How does a binder grip a surface that mixes oily side chains, exposed backbone and positive charge? The site on HslJ, a heat shock protein from Rhizobiaceae, has all three: a hydrophobic patch between helix and strand, an alanine-rich loop, and several arginines. The binder is a nanobody, numbered sequentially along its chain, as is the target. Every structure and binding verdict here comes from computation, not measurement.

Target sequence: MKFFTAACAGVFLASAVSAADVPSALQGRWLAESIDGGGVIDRLQTTLEVSAEGGFFGNGGCNRYRGQLKFADKGVAFGPAAATRMACPPATMDQEMKFFRALGEVADFAYDAATRKLTLSDKAGKPLVVLARMDEPAQITITVPGAQSVERNQVAYRCGEETVIADYINAGAVSLVTLTRGDTFTVAANVLAASGAKYAGDALVWWVKGDDATLFDLTKGENDPGLTCAPDA

Starting binder: QVQLQESGGGLVQAGGSLRLSCAASAAIFNTYAMGWYRQAPGKERAAAAAALDLVFGNAADSVKGRFTISRDNAKNTVYLQMNSLKPEDTAVYYCAAYDIFEDRIDYWGQGTQVTVSS

Here is the predicted structure of the unmutated complex.
Amino acid sequence: MKFFTAACAGVFLASAVSAADVPSALQGRWLAESIDGGGVIDRLQTTLEVSAEGGFFGNGGCNRYRGQLKFADKGVAFGPAAATRMACPPATMDQEMKFFRALGEVADFAYDAATRKLTLSDKAGKPLVVLARMDEPAQITITVPGAQSVERNQVAYRCGEETVIADYINAGAVSLVTLTRGDTFTVAANVLAASGAKYAGDALVWWVKGDDATLFDLTKGENDPGLTCAPDA
Amino acid sequence: QVQLQESGGGLVQAGGSLRLSCAASAAIFNTYAMGWYRQAPGKERAAAAAALDLVFGNAADSVKGRFTISRDNAKNTVYLQMNSLKPEDTAVYYCAAYDIFEDRIDYWGQGTQVTVSS
Repeated sequence: MKFFTAACAGVFLASAVSAADVPSALQGRWLAESIDGGGVIDRLQTTLEVSAEGGFFGNGGCNRYRGQLKFADKGVAFGPAAATRMACPPATMDQEMKFFRALGEVADFAYDAATRKLTLSDKAGKPLVVLARMDEPAQITITVPGAQSVERNQVAYRCGEETVIADYINAGAVSLVTLTRGDTFTVAANVLAASGAKYAGDALVWWVKGDDATLFDLTKGENDPGLTCAPDA
Repeated sequence: QVQLQESGGGLVQAGGSLRLSCAASAAIFNTYAMGWYRQAPGKERAAAAAALDLVFGNAADSVKGRFTISRDNAKNTVYLQMNSLKPEDTAVYYCAAYDIFEDRIDYWGQGTQVTVSS
């Protein structure tokens, strides 16, 4: 007898299923590309995450959902799922409803390493959902010899109509800044300057004087005056 | 302040029916997964859900086909329809709000007693 009980997070009657029972090819974060053979709305992410512990969760398009995989001799299926019940535009609700219905019918899966896609199928082998693995962010770890601590300070800047998030990182003699500009991420190192703090990385120069900064894009030529940035109020 | 309020419990003969109600604030009703949980005498409250507001799948084999959860969105109310009641269904029934994101219950009702006589 198996139930979801929120008061007993991880204390379901089925919670004794070991992590070794979840196929590694099913684990991870997935983005739906096709539901019942139809496309998905371009800007609407329908997601699935499968944990090594056998939980599944994500966003159906509008509402978050969560459940536990069912283990059976014939394969892995999605057990009962609870969800929030927010209202969204009809097209969003339609994609979400189709996705939830499809998940409830899954009886098998296949991962294609050549395409890096996961197909969830019903018991007759009909594809129900096709998903792509979501990219995981890369990490870089740097150990600074002799540094006693790492200090970080994040400042949001308004640069014309653009927002730039600067994260200043200092560890001993090492001084860096990361610049986040929409989907673009740049790491710049502190370099010599006659005044202020100057950082260079990729094709960008970030030059801080007082509270303000100037962003130079070196691809625009040496005569470009740069973009003036002030801290967001 | 009471966040969830149950009503409708009582004494019923085996084979009978009851309908429980749980009124919630709009914020809870729209942002949580609502469910009914029961605590039999001598048992822990969260041991088994009586019915969950599921988007797919079945809640529990022991109540399969006998208990049905439903909603009235205009009244921010969930219901538990209990049919073909058995003496083993005797318990305190709680309405609860399950936080999908945090995977925990944030709010419990006060509970309503259901007693099924043989």

At the start, the binder's CDR2 lies along the target loop. Its Val55 and Phe56 hydrogen-bond to the backbone of target Ala81, and its Asp53 forms a salt bridge with target Arg85. The Phe56 ring sits among the target's Phe56, Phe78, Phe100, Leu103 and Gly104. In CDR3, binder Ile100 covers target Arg64, Tyr65, Arg66 and Ala82. Each mutant is built on and compared with the template, the best design so far.

If p.Tyr98Phe is introduced, the predicted verdict for binding is improvement. The CDR3 tyrosine rests on target Ala82, whereas the phenylalanine lies against target Phe12 and Arg66. Losing the hydroxyl may let the ring settle more easily beside an aromatic neighbour and an arginine. This mutant becomes the template.

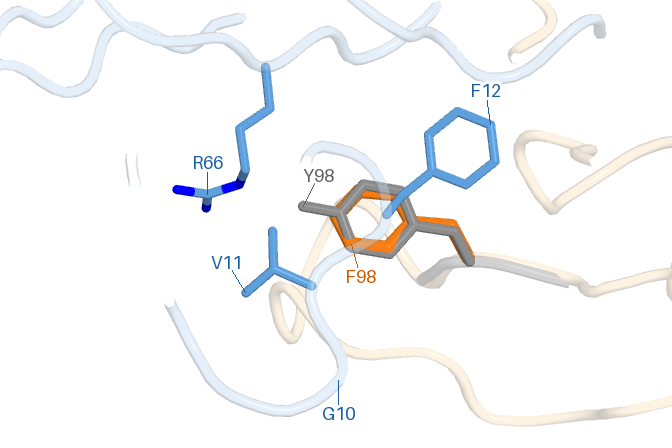
p.Tyr98Phe near target Phe12 and Arg66, with the old binder laid onto the new pose, the old side chain gray, the new one orange and target residues blue. Here and below, any dashes link polar atoms that lie close in one sampled model; only those that persist from model to model count as bonds in the text.

Predicted binding verdict for p.Asp53Leu + p.Phe56Asn: much worse. No reliable pose emerges. Leucine cannot keep the salt bridge to target Arg85, and asparagine replaces the ring in the hydrophobic patch with a small polar amide. Either could be costly, and the template stays.

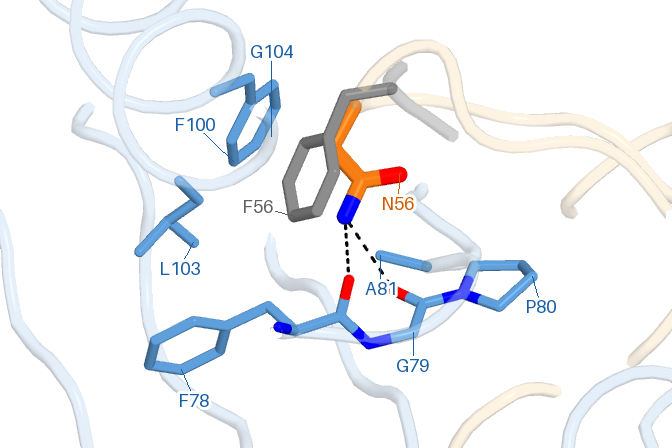
p.Phe56Asn with target Phe78, Ala81, Phe100 and Leu103.

Incorporating p.Asn30Gln + p.Asp53Tyr + p.Phe56Ser is expected to reduce affinity sharply. The binder again cannot be placed with confidence. Its Asn30, in CDR1, only grazes the target loop, so the likelier causes are the lost charge at 53 and the lost ring at 56, which this mutant cannot separate.

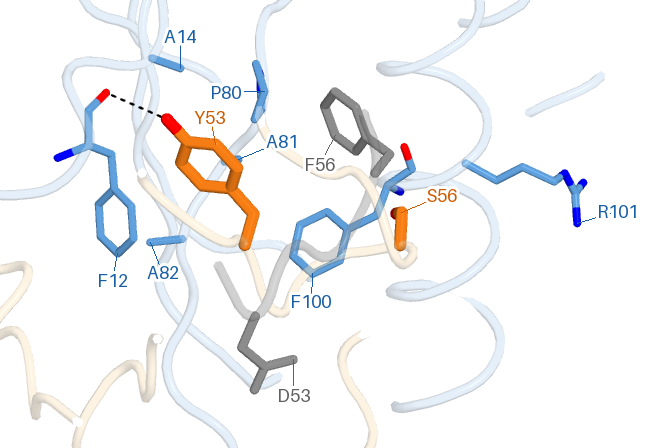
p.Phe56Ser and p.Asp53Tyr with target Pro80, Ala81, Ala82 and Phe100.

Under p.Leu52Ala, modelled binding is essentially unaffected. Both leucine and alanine at this CDR2 position contact target Phe12, so the extra carbons apparently add little. The template keeps leucine.

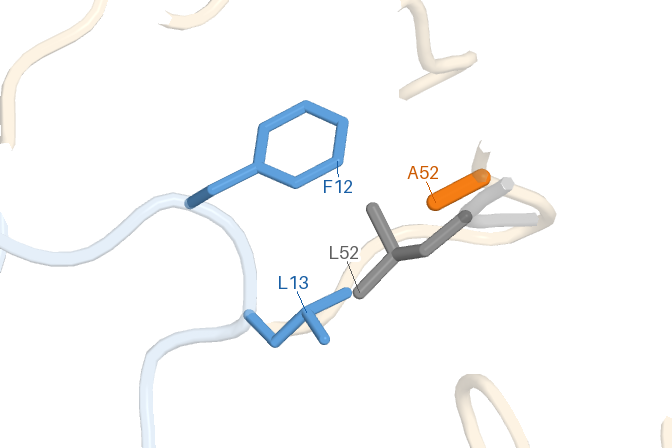
p.Leu52Ala beside target Phe12 and Leu13.

Checked in silico, p.Asn30Arg + p.Phe101Asp looks like a binder upgrade. In CDR3, Phe101 simply leans on target Arg64, while aspartate keeps that contact and adds a salt bridge. Binder Arg30 only brushes target Met86. The pose shifts, bringing binder Ala33 onto target Ala83 and parting binder Leu52 from target Phe12 and Leu54 from target Ala82. The new charge pair is a plausible cause, though neither mutation is tested alone. Both enter the template.

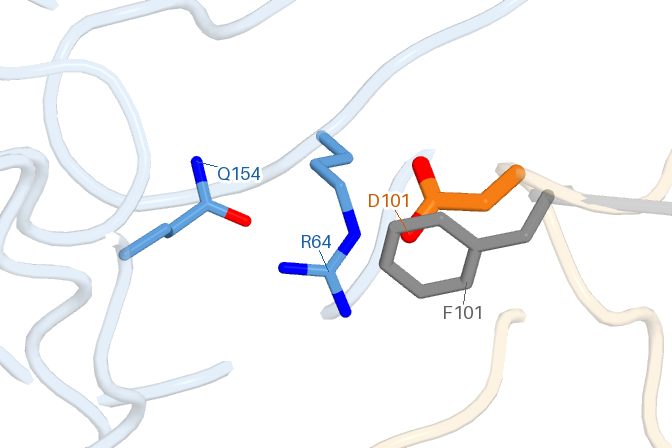
p.Phe101Asp with target Arg64 and Gln154.

For predicted binding, p.Ile100Gln is strongly detrimental. Isoleucine lies across target Arg64, Tyr65, Arg66 and Ala82, with a backbone hydrogen bond to Arg66, and glutamine yields no dependable pose. Despite the flanking charges, this spot seems to need a compact nonpolar group, probably because it is lined by the arginines' carbon stems and an alanine.

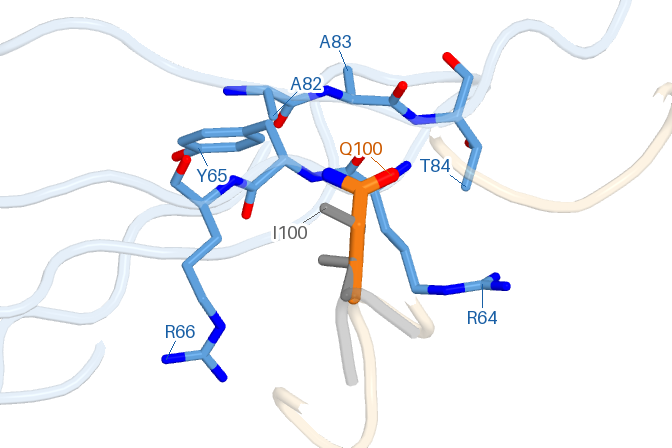
p.Ile100Gln laid onto the template's pose, with target Arg64, Tyr65, Arg66 and Ala82.

If p.Leu54Pro + p.Asp106Met + p.Tyr107Thr is introduced, the computed verdict is impairment. Binder Leu54 touches target Pro80 and Ala81 and makes a backbone hydrogen bond to Arg85. Proline keeps only the Pro80 contact, and in the shifted pose binder Asp53 takes up a backbone bond to Arg85. Proline's rigid ring may distort CDR2. Binder positions 106 and 107 have no lasting target contact before or after, but indirect effects remain possible.

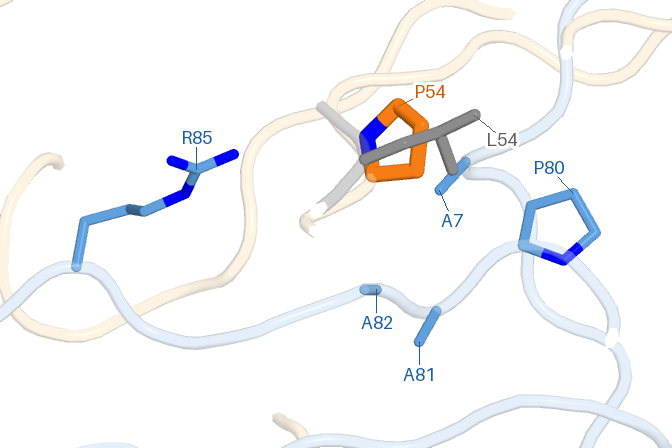
p.Leu54Pro with target Pro80, Ala81, Ala82 and Arg85.

Modelled binding verdict for p.Ile100Val + p.Arg104Glu: worsened. Valine retains target Arg64, Tyr65 and the backbone bond to Arg66, but trades packing on Arg66 and Ala82 for Ala83. Binder position 104, previously without a stable contact, now skims target Gly10 and Val11. As the pose moves, CDR2 gains some nonpolar contacts, while target Arg66 loses binder Phe98 and a salt bridge from Asp103. That weaker hold on Arg66 may contribute. Neither mutation is kept.

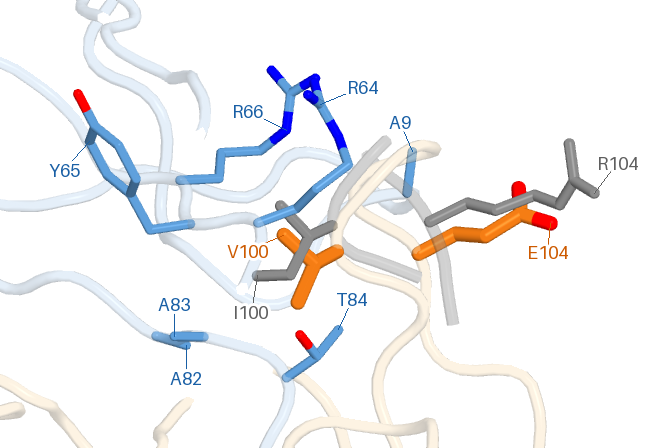
p.Ile100Val and p.Arg104Glu with target Ala9, Arg64, Arg66 and Ala83.

Incorporating p.Leu54Arg + p.Ile100Tyr is predicted to cut affinity severely. No trustworthy pose remains. Arginine puts a positive charge near target Arg85, and tyrosine may be too large for the isoleucine's place beside target Tyr65, so there are two suspects.

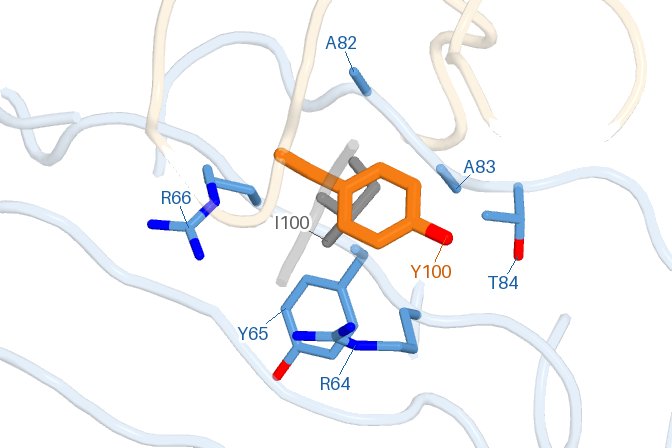
p.Ile100Tyr with target Arg64, Tyr65, Arg66 and Ala82.

Under p.Phe98Tyr + p.Ile100Val + p.Glu102Arg, computed binding is about the same. The restored tyrosine moves from target Arg66 back to Ala82, valine packs only on target Arg64 and Tyr65 while keeping its backbone bond, and binder position 102 has no steady partner. The pose shifts: binder Asp103 loses its salt bridge to target Arg66, Asp101 gains a backbone bond there, and Ala33 reaches target Ala82. These changes may offset each other, and the template stands.

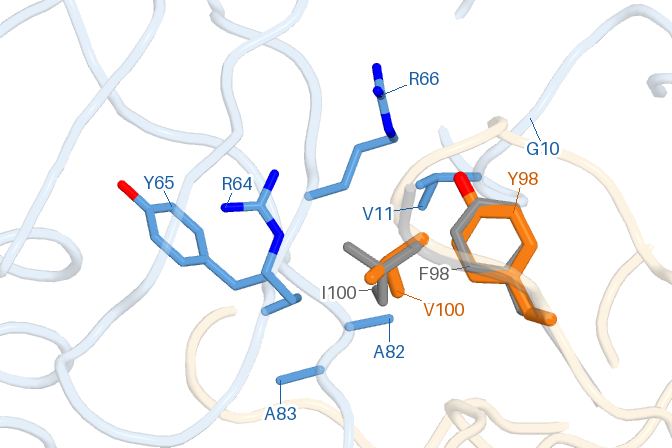
p.Ile100Val and p.Phe98Tyr with target Arg64, Tyr65, Arg66 and Ala82.

Checked in silico, p.Leu54Ile + p.Phe56Leu + p.Ile100Leu looks like a major downgrade. Binder Ile54 loses target Pro80, but Leu56 keeps all the phenylalanine's partners, and Leu100 keeps the isoleucine's and adds target Ala83. The contacts do not explain so large a drop. Touching the same residues may conceal a poorer fit, since leucine lacks both a flat ring and isoleucine's branch next to the backbone.

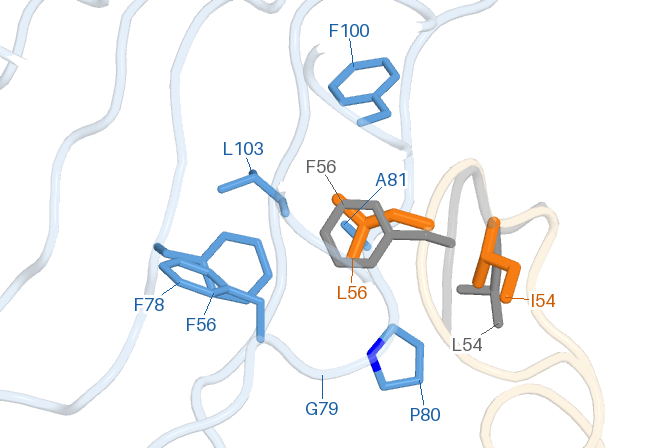
p.Phe56Leu and p.Leu54Ile with target Phe56, Phe78, Ala81 and Phe100.

For expected binding, p.Gly57Leu + p.Tyr107Phe is highly detrimental. The model finds no convincing pose. Binder Gly57 lightly touches target Pro80, while Tyr107 has no regular contact. A side chain at 57 may crowd the target loop or forbid a CDR2 backbone shape that glycine allows.

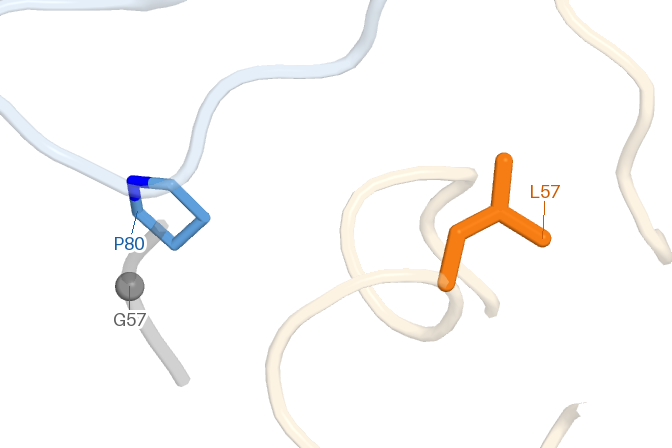
p.Gly57Leu laid onto the template's pose, beside target Pro80.

If p.Tyr32Asn is introduced, the predicted verdict is no real change. The CDR1 tyrosine grazes target Thr84, and asparagine grazes Ala83 and Thr84. A shift in pose brings binder Leu54 onto target Ala82. The ring seems dispensable at this edge, but the mutation is not adopted.

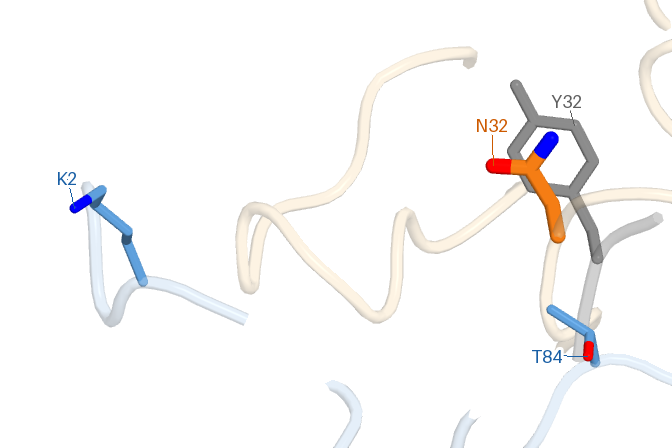
p.Tyr32Asn with target Lys2 and Thr84.

Computed binding verdict for p.Leu54Tyr + p.Ile100Trp + p.Tyr107Met: greatly worsened. No pose is credible. Large rings replace aliphatic side chains at two binder positions that lie close against the target, beside its Pro80 and its Tyr65. Crowding is a reasonable inference, though no single mutation can be blamed.

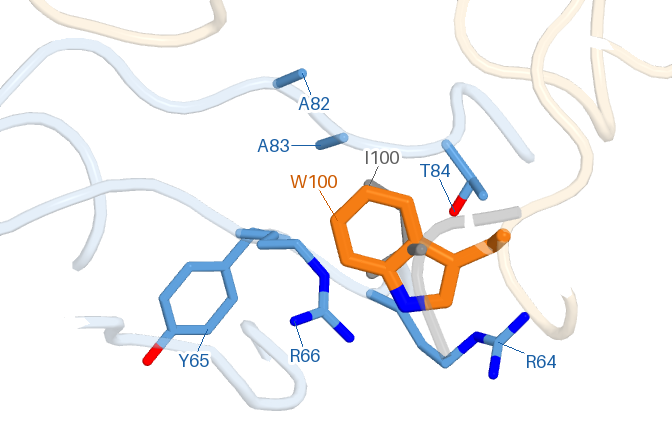
p.Ile100Trp with target Arg64, Tyr65, Arg66 and Ala82.

Incorporating p.Phe56Tyr + p.Gly57Arg is expected to lower affinity greatly. Tyrosine hydrogen-bonds to the backbone of target Phe78 and Gly79, but gives up packing on target Phe56 and Phe78 and the backbone bond to Ala81. Binder Arg57 finds no steady partner, and the shifted pose separates Leu54 from target Ala81. The hydroxyl may draw the ring out of its seat, or the loss of glycine may reshape the loop.

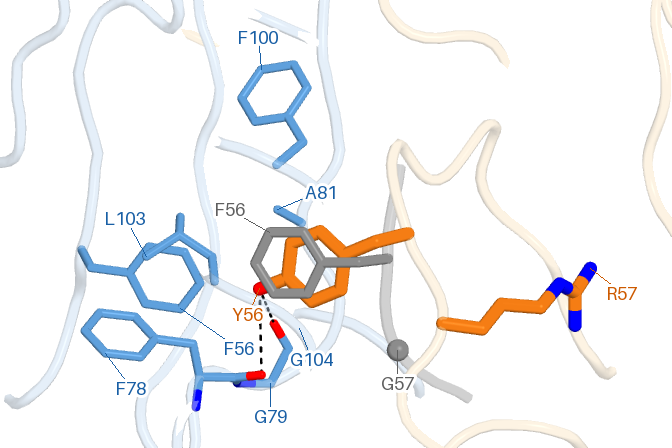
p.Phe56Tyr and p.Gly57Arg with target Phe56, Phe78, Gly79 and Ala81.

Under p.Ile100Val alone, predicted binding is effectively unchanged. Valine keeps target Arg64, Tyr65, Arg66 and the backbone bond, and swaps Ala82 for Ala83, which binder Ala33 complements by reaching Ala82. A small branched side chain appears sufficient, suggesting that the earlier decline with p.Arg104Glu depends on the glutamate or on the combination. The template retains isoleucine.

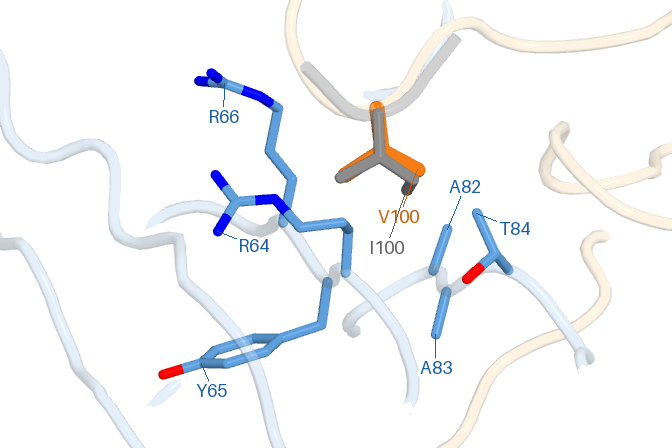
p.Ile100Val with target Arg64, Tyr65, Arg66 and Ala83.

Checked in silico, p.Thr31Asn + p.Leu54Ala + p.Ile100Val looks like an upgrade. Binder Asn31 adds a light touch on target Met86 to the threonine's on Thr84. Ala54 only skims target Pro80, Ala81 and Arg85, without the leucine's backbone bond, and Val100 covers target Arg64, Tyr65, Ala82 and Ala83 while still bonding to Arg66. The pose shifts so that binder Arg30 pairs backbone to backbone with target Arg85 and rests on Met86, although Asp103 loses its salt bridge to target Arg66. Smaller side chains may let CDR1 approach more closely, but valine alone is neutral, and the credit cannot be divided further. All three mutations are kept.

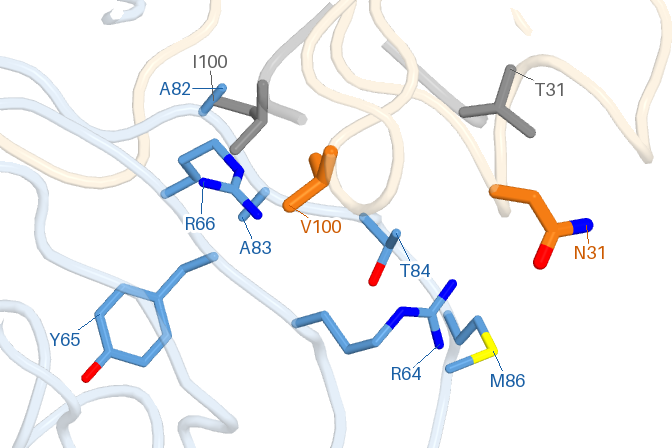
p.Ile100Val and p.Thr31Asn with target Arg64, Tyr65, Thr84 and Met86.

This last mutant is the best design overall, with a confidently modelled interface and far better predicted binding than the start. It carries p.Asn30Arg + p.Thr31Asn + p.Leu54Ala + p.Tyr98Phe + p.Ile100Val + p.Phe101Asp.

Final binder: QVQLQESGGGLVQAGGSLRLSCAASAAIFRNYAMGWYRQAPGKERAAAAAALDAVFGNAADSVKGRFTISRDNAKNTVYLQMNSLKPEDTAVYYCAAFDVDEDRIDYWGQGTQVTVSS

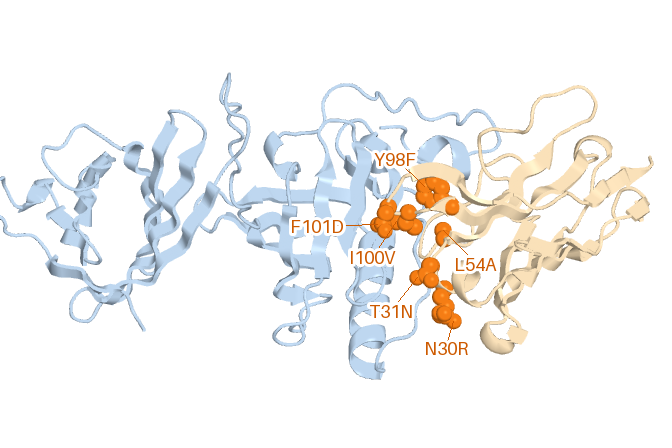
The final complex, with the target pale blue, the binder pale orange and side chains that differ from the start as orange spheres.

Against this target, the predictions favor phenylalanine at binder position 56 for the hydrophobic patch, with the backbones of 55 and 56 bonded to target Ala81 and glycine at 57, although mutations at 56 and 57 are only tested alongside others. They favor isoleucine or valine at binder position 100 against target Arg64 and Tyr65, and phenylalanine at 98 beside target Arg66. The preferred designs have aspartates at binder positions 53 and 101 to meet target Arg85 and Arg64, and the best has a small residue at 54 with CDR1 lying along target Arg85 and Met86. The predictions argue against glutamine at 100 and, less directly, against polar replacements at 56, loss of the acid at 53, added bulk at 54, 57 or 100, and assuming that one hydrophobic side chain can stand in for another.